Nanobody variants against a Thermaerobacter antibiotic biosynthesis monooxygenase

The surface covered by the nanobody combined strands, helices and loops of the target, an antibiotic biosynthesis monooxygenase from Thermaerobacter. Every structure and binding effect described here was predicted by a model, and none is an experimental finding.

Target sequence: MLVVINRIWPEPGSERRLEEAFARAPAMKDVPGCLGFEFWRRQPAAPAGHPRQADPTAAAPDVGPTGEPRRAEYLVVTRWASREAFEAWRRSPHFQHAHRDPSASAGARSELVMYEVLRQA

Starting nanobody: QGQLVESGGGLVQPGGSLRLSCADAGTDFSFSTMAWYRQAPGKERELVARITSDGTTNYADFVKGRFTISRDNAKSTLYLQMNSLKPEDTAMYYCARFNPIFGINLSYWGQGTRVTVSA

The predicted pose of the binder on its target:
Amino acid sequence: MLVVINRIWPEPGSERRLEEAFARAPAMKDVPGCLGFEFWRRQPAAPAGHPRQADPTAAAPDVGPTGEPRRAEYLVVTRWASREAFEAWRRSPHFQHAHRDPSASAGARSELVMYEVLRQA
Amino acid sequence: QGQLVESGGGLVQPGGSLRLSCADAGTDFSFSTMAWYRQAPGKERELVARITSDGTTNYADFVKGRFTISRDNAKSTLYLQMNSLKPEDTAMYYCARFNPIFGINLSYWGQGTRVTVSA
């Protein structure tokens, strides 16, 4: 089983638009070999430290490794019966048709990473 | 610094040639549709050429026959060969990467490279 993860960092201020777009996205039920689709939003870390800082309504600053404000991050997590099924989807007329209209796009940095499932518990 | 870095712009005489390059430091170039867009001062950004991950190309009517888009997936680099340049081709040229993710097409844009065709 292959897991394909699209990591997405939308342009600042576009977060709600991205979330609404994926909420309207078509179901993947008709894609051969697609076993699942999930859309994740990264959560801030819990507040750190002393009991005075354990206020359940307080959020920790969401910062990167050097203290800079962290951009919003989303994952699209898809599960495939095989790598071949994923690659066939990428070459399908449906996928290629979606590439024909870039004017209907949302600004975002993205990365694609693939994982083989070695164990399920 | 951004993931897409354009180069190869400059000043050229009418009828001249330039080759634009766009280096993609991201991890998904070979899975992406890549494109060149341009924007002249006071104008909207417009498509110049597009190339899919499998190499299928599409050109705007006004540049067909003069420009050639290509990609080198081993080097994660997009190219635009521009021949027979005209003053009307003067613009900022942007590299764009498009990733369709289940009905949502994500875009990322370079900072651009300037092309000036002086009469």

Residues were numbered sequentially along each chain, without an antibody numbering scheme. In the starting model, binder CDR3 supplied most of the contacts, setting nonpolar side chains against target F22, F37 and V76 and pairing its backbone with target A106 and A108. Each mutant was made from, and compared with, the working design, meaning the best variant up to that point.

Binder edit I104V, in CDR3, was superior by the score and gave the new working design. Isoleucine had rested against the helical target residues A21 and F22, and valine kept both contacts with one carbon fewer. The shorter branched side chain may have fitted more comfortably, but the unchanged contacts did not explain the gain.

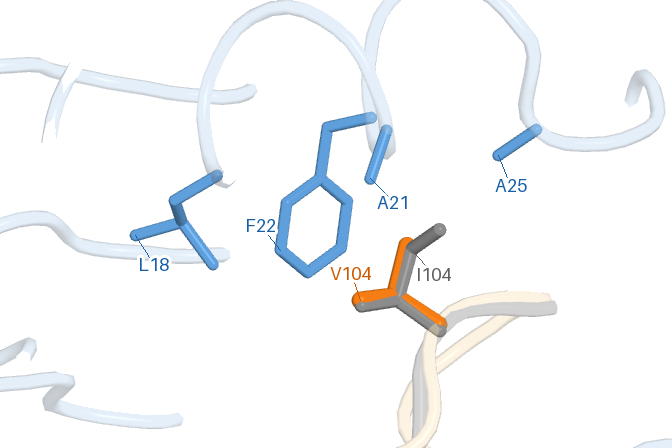
Binder edit I104V beside target L18, A21, F22 and A25, with the old side chain gray, the new one orange and target residues blue. These views use one predicted model apiece and draw its polar contacts as dashes; the description keeps to bonds found in a majority of the models.

The CDR3 double mutant F102M and N105M was about level by the score and was not kept. Binder M102 retained target M28, F37, V76 and T78 but lost the phenylalanine's contacts with W80 and W89. Binder M105 preserved the contact with target S105 and the backbone hydrogen bond with A106, and also reached H99 and P102. A loss could have offset a gain, or both edits could have been neutral.

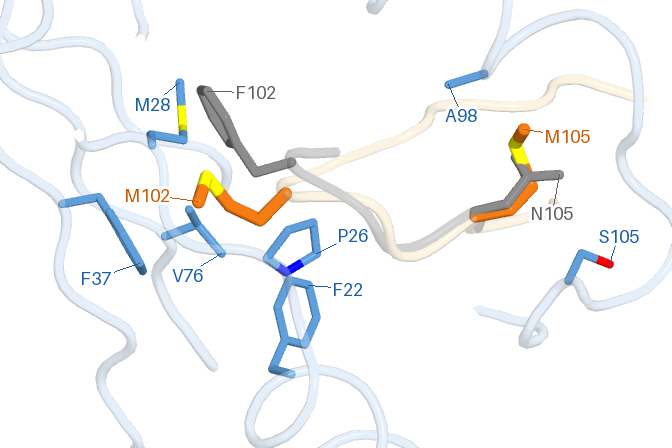
Binder edits F102M and N105M with target F22, M28, F37, V76 and S105.

By the score, binder edit S107D was far inferior. This CDR3 serine had hydrogen-bonded to target S105 while its backbone paired with target A106 and A108. The aspartate mutant could not be placed reliably on the target. A larger, charged group may have been hard to accommodate where the two backbones ran so close together.

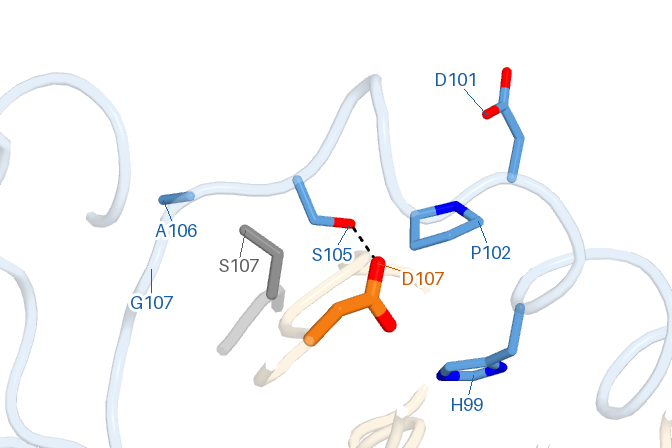
Binder edit S107D near target S105, A106 and G107.

The binder mutant F102I proved superior by the score and was carried forward. Isoleucine held on to target M28, F37 and V76, gave up T78, W80 and W89, and picked up F22 and A25. Elsewhere, binder N105 gained a hydrogen bond to the backbone of target D101. A compact, branched hydrocarbon apparently suited this nonpolar pocket better than a flat ring, perhaps by letting the surrounding loop settle.

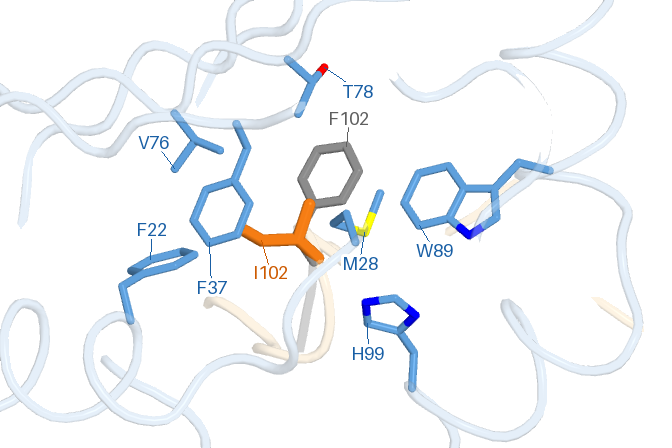
Binder edit F102I among target F22, M28, F37, V76 and W89.

Removing that side chain with I102G gave a mutant far inferior by the score. Where isoleucine had packed into the pocket, glycine only grazed target F22, A25, P26, M28, F37 and W89. The nanobody shifted, binder P100 lost its contact with target H99, and binder S107 lost its backbone bond with target A108. This suggested that filling the pocket helped hold the rest of CDR3 in position.

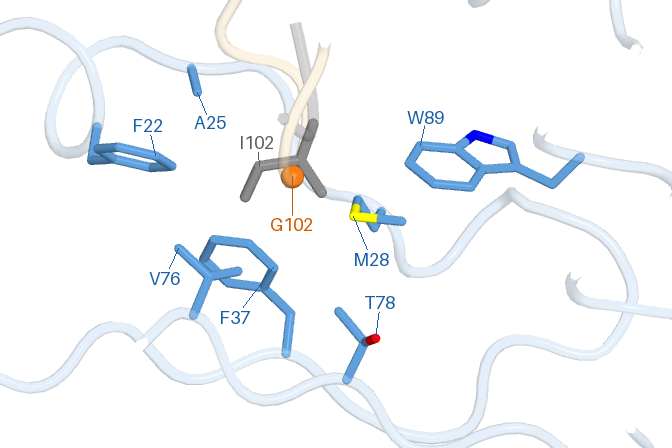
Binder edit I102G with target F22, A25, M28, F37 and W89.

In binder CDR1, T27K came out far inferior by the score. The working design's threonine had made a hydrogen bond to the backbone of target L112, whereas lysine found no lasting partner. Binder D28 took over that backbone bond and lost the salt bridge it had formed with target R90. The cost may therefore have come from rearranging the loop as well as from removing the hydroxyl.

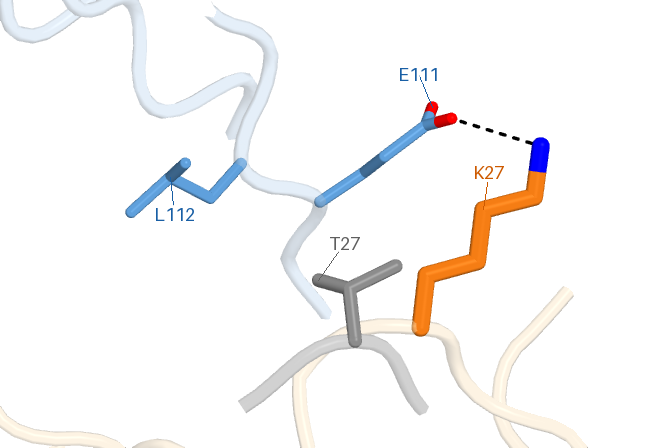
Binder edit T27K beside target E111 and L112.

Together, binder edits D28I in CDR1 and D54T in CDR2 were superior by the score, and both entered the working design. Binder position 28 exchanged its salt bridge with target R90 for packing along the strand residues S110, E111 and L112. Binder D54 had only brushed target Q96, and threonine there had no consistent contact. Binder F31 gained a backbone hydrogen bond to target R90 and packing against L112 and M114, while binder T27 lost its bond to target L112. Broader nonpolar coverage of the strand was a plausible cause, although neither edit was tested alone.

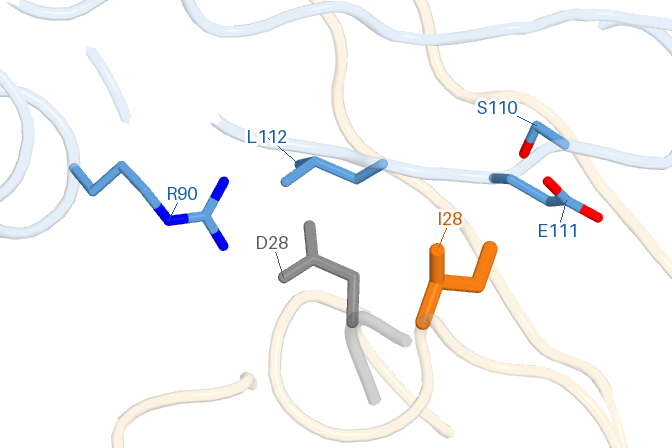
Binder edit D28I with target R90, S110, E111 and L112.

The CDR3 edit V104L was inferior by the score, and by a wide margin. Valine had sat against target A21 and F22, but with leucine no dependable binding geometry emerged. Since the equally large isoleucine had been accommodated earlier, shape seemed to matter: valine and isoleucine branch next to the backbone, while leucine branches one carbon farther out.

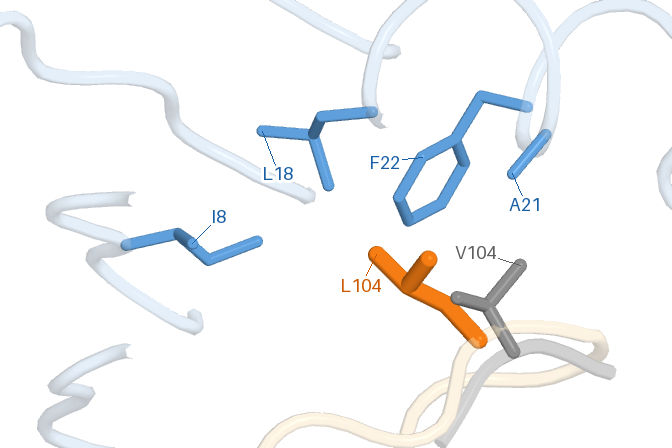
Binder edit V104L near target I8, L18, A21 and F22.

Restoring the binder's phenylalanine with I102F was inferior by the score. The ring again reached target T78 and W80 at the expense of F22 and A25; by now isoleucine also touched target W89. Binder N99 lost a hydrogen bond to target N6, and binder I101 lost its backbone bond to target H99. In CDR1, binder T27 regained its bond to target L112, binder S30 replaced F31 in bonding to target R90, and binder F31 met target F86. The preference for isoleucine thus held in a second background.

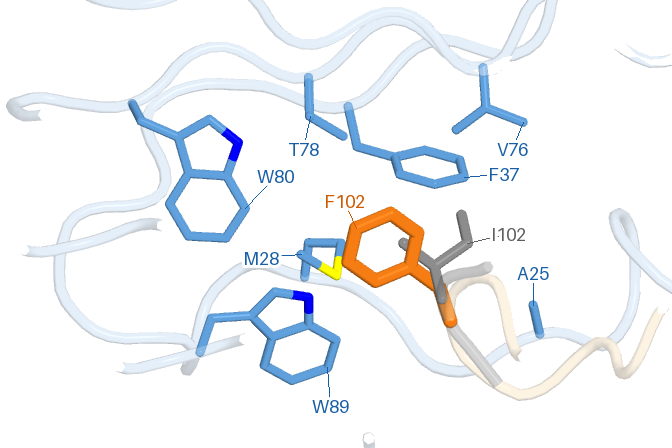
Binder edit I102F among target M28, F37, V76, T78, W80 and W89.

Combining F98L and G103E in CDR3 left the mutant far inferior by the score. Binder F98 had lain against target P102 and S105, and the backbone of binder G103 had bonded to target H99. The mutant's placement was too uncertain to read new contacts, so the loss of the ring could not be separated from the replacement of glycine.

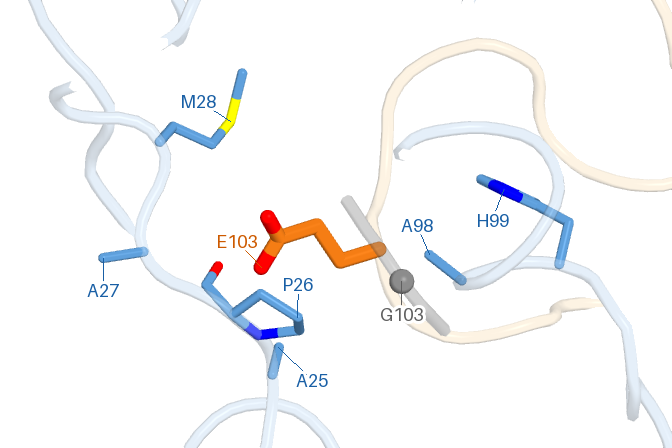
Binder edit G103E near target A25, P26, A98 and H99.

Binder edit I101L, also in CDR3, was far inferior by the score. Isoleucine had fitted against target N6, I8 and V76 on the strands and F22 on a helix, with its backbone bonded to target H99. Leucine yielded no trustworthy complex despite matching it in size and nonpolar character, which pointed to a site sensitive to branching.

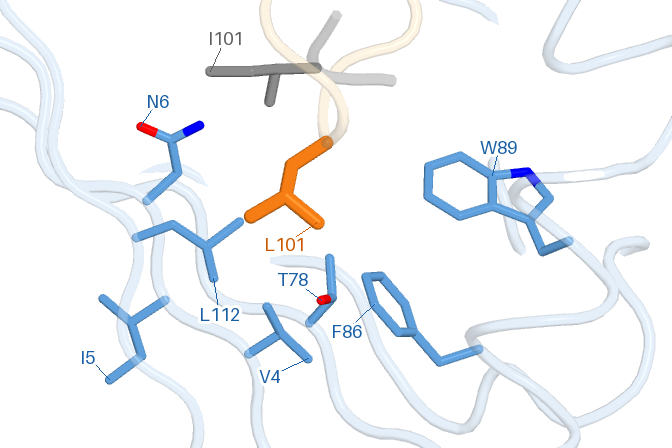
Binder edit I101L with target V4, N6, T78 and W89.

At the same position, I101N was also far inferior by the score. The model no longer settled on a binding mode, leaving none of the isoleucine's contacts assured. An amide is costly to bury without hydrogen-bond partners, and the side chains of target I8, F22 and V76 would presumably have offered none.

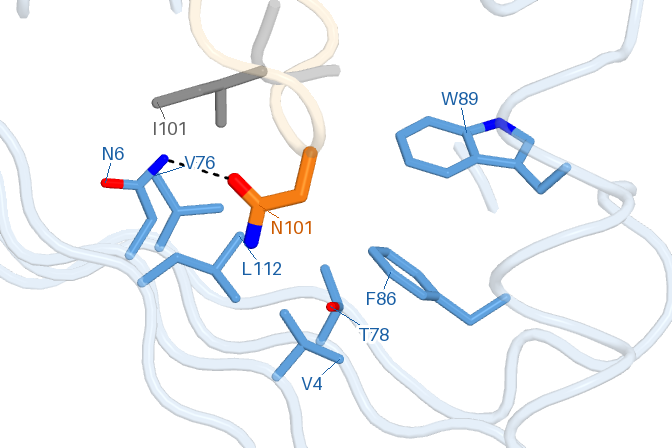
Binder edit I101N with target N6, V76, T78 and W89.

The single binder edit G103K produced a mutant far inferior by the score. Glycine's backbone had bonded to target H99, and the lysine mutant had no reliable position on the target. Both mutants with a charged residue here had fared badly, whatever the sign, so limited room or a need for glycine's backbone flexibility seemed likely. Only this mutant isolated the position.

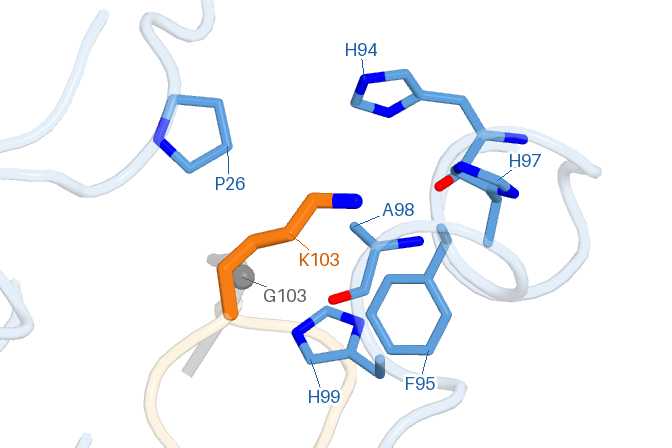
Binder edit G103K, overlaid on the working design's pose, near target P26, F95, A98 and H99.

With N105L, the binder was far inferior by the score. Asparagine had hydrogen-bonded to the backbones of target H99 and D101, touched target S105, and paired its own backbone with target A106. Leucine's side chain could make no hydrogen bonds, and the complex became uncertain. Lost polarity was probably only part of the reason, since methionine had been tolerated alongside F102M, before the bonds to H99 and D101 appeared.

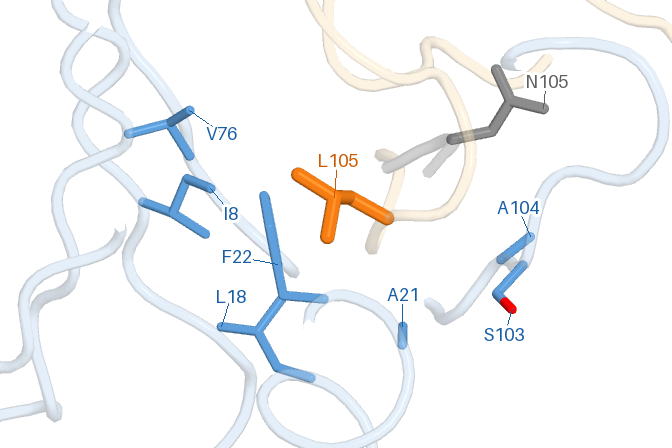
Binder edit N105L with target I8, F22, S103 and A104.

The pair I28M in CDR1 and N105Y in CDR3 was far inferior by the score. Binder I28 had covered target S110 to L112, and binder N105 had bonded to the target backbone, but no credible arrangement was found for their replacements. Tyrosine's bulk may have crowded the interface, though a cost from methionine could not be excluded.

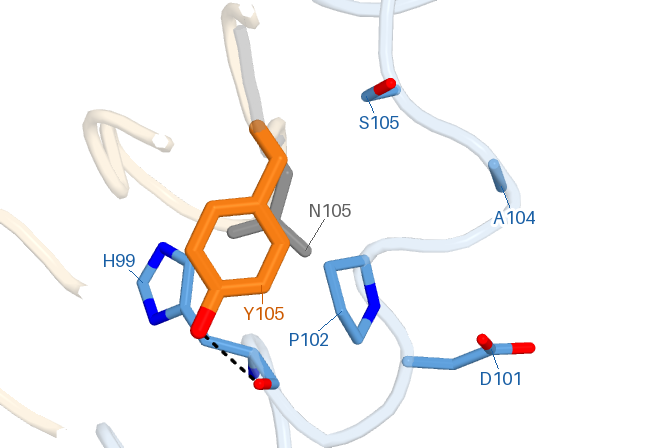
Binder edit N105Y beside target H99, D101, P102 and S105.

Binder edit I101P was far inferior by the score. Isoleucine's packing against target N6, I8, F22 and V76 gave way to an ill-defined complex. Proline has a shorter reach, restricts the backbone and lacks an amide hydrogen, any of which could have disturbed this part of CDR3.

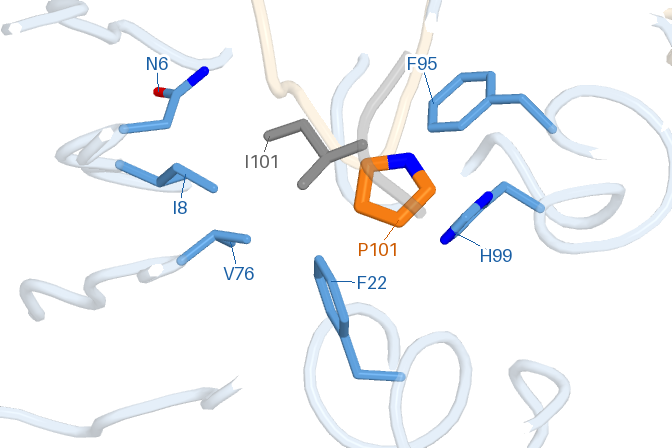
Binder edit I101P among target N6, I8, F22, V76 and H99.

The best design overall carried D28I, D54T, F102I and I104V. It was far superior to the start by the score, and its interface was predicted with confidence.

Final nanobody: QGQLVESGGGLVQPGGSLRLSCADAGTIFSFSTMAWYRQAPGKERELVARITSTGTTNYADFVKGRFTISRDNAKSTLYLQMNSLKPEDTAMYYCARFNPIIGVNLSYWGQGTRVTVSA

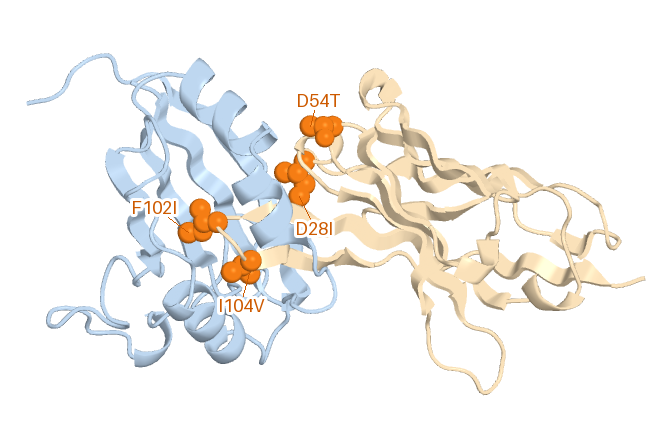
The final complex, with the target pale blue, the binder pale orange and side chains that differ from the start as orange spheres.

For this target, the predictions favored a CDR3 with closely fitted nonpolar side chains branched next to the backbone: binder I101 against target N6, I8, F22 and V76, binder I102 in the pocket around target M28 and F37, and binder V104 against target A21 and F22. Around these, they favored glycine at binder 103, asparagine at 105 and serine at 107, which supplied hydrogen bonds to the target between H99 and A108. In CDR1 they favored keeping T27, with I28 and F31 lying over the strand around target L112, although I28 was introduced only together with D54T.

The predictions argued against emptying the pocket at binder 102 and, less strongly, against phenylalanine there. They also disfavored leucine at binder 101, 104 or 105, asparagine or proline at 101, lysine at 27 or 103, and aspartate at 107. Nonpolar character alone did not secure predicted binding; side-chain shape appeared to matter as well.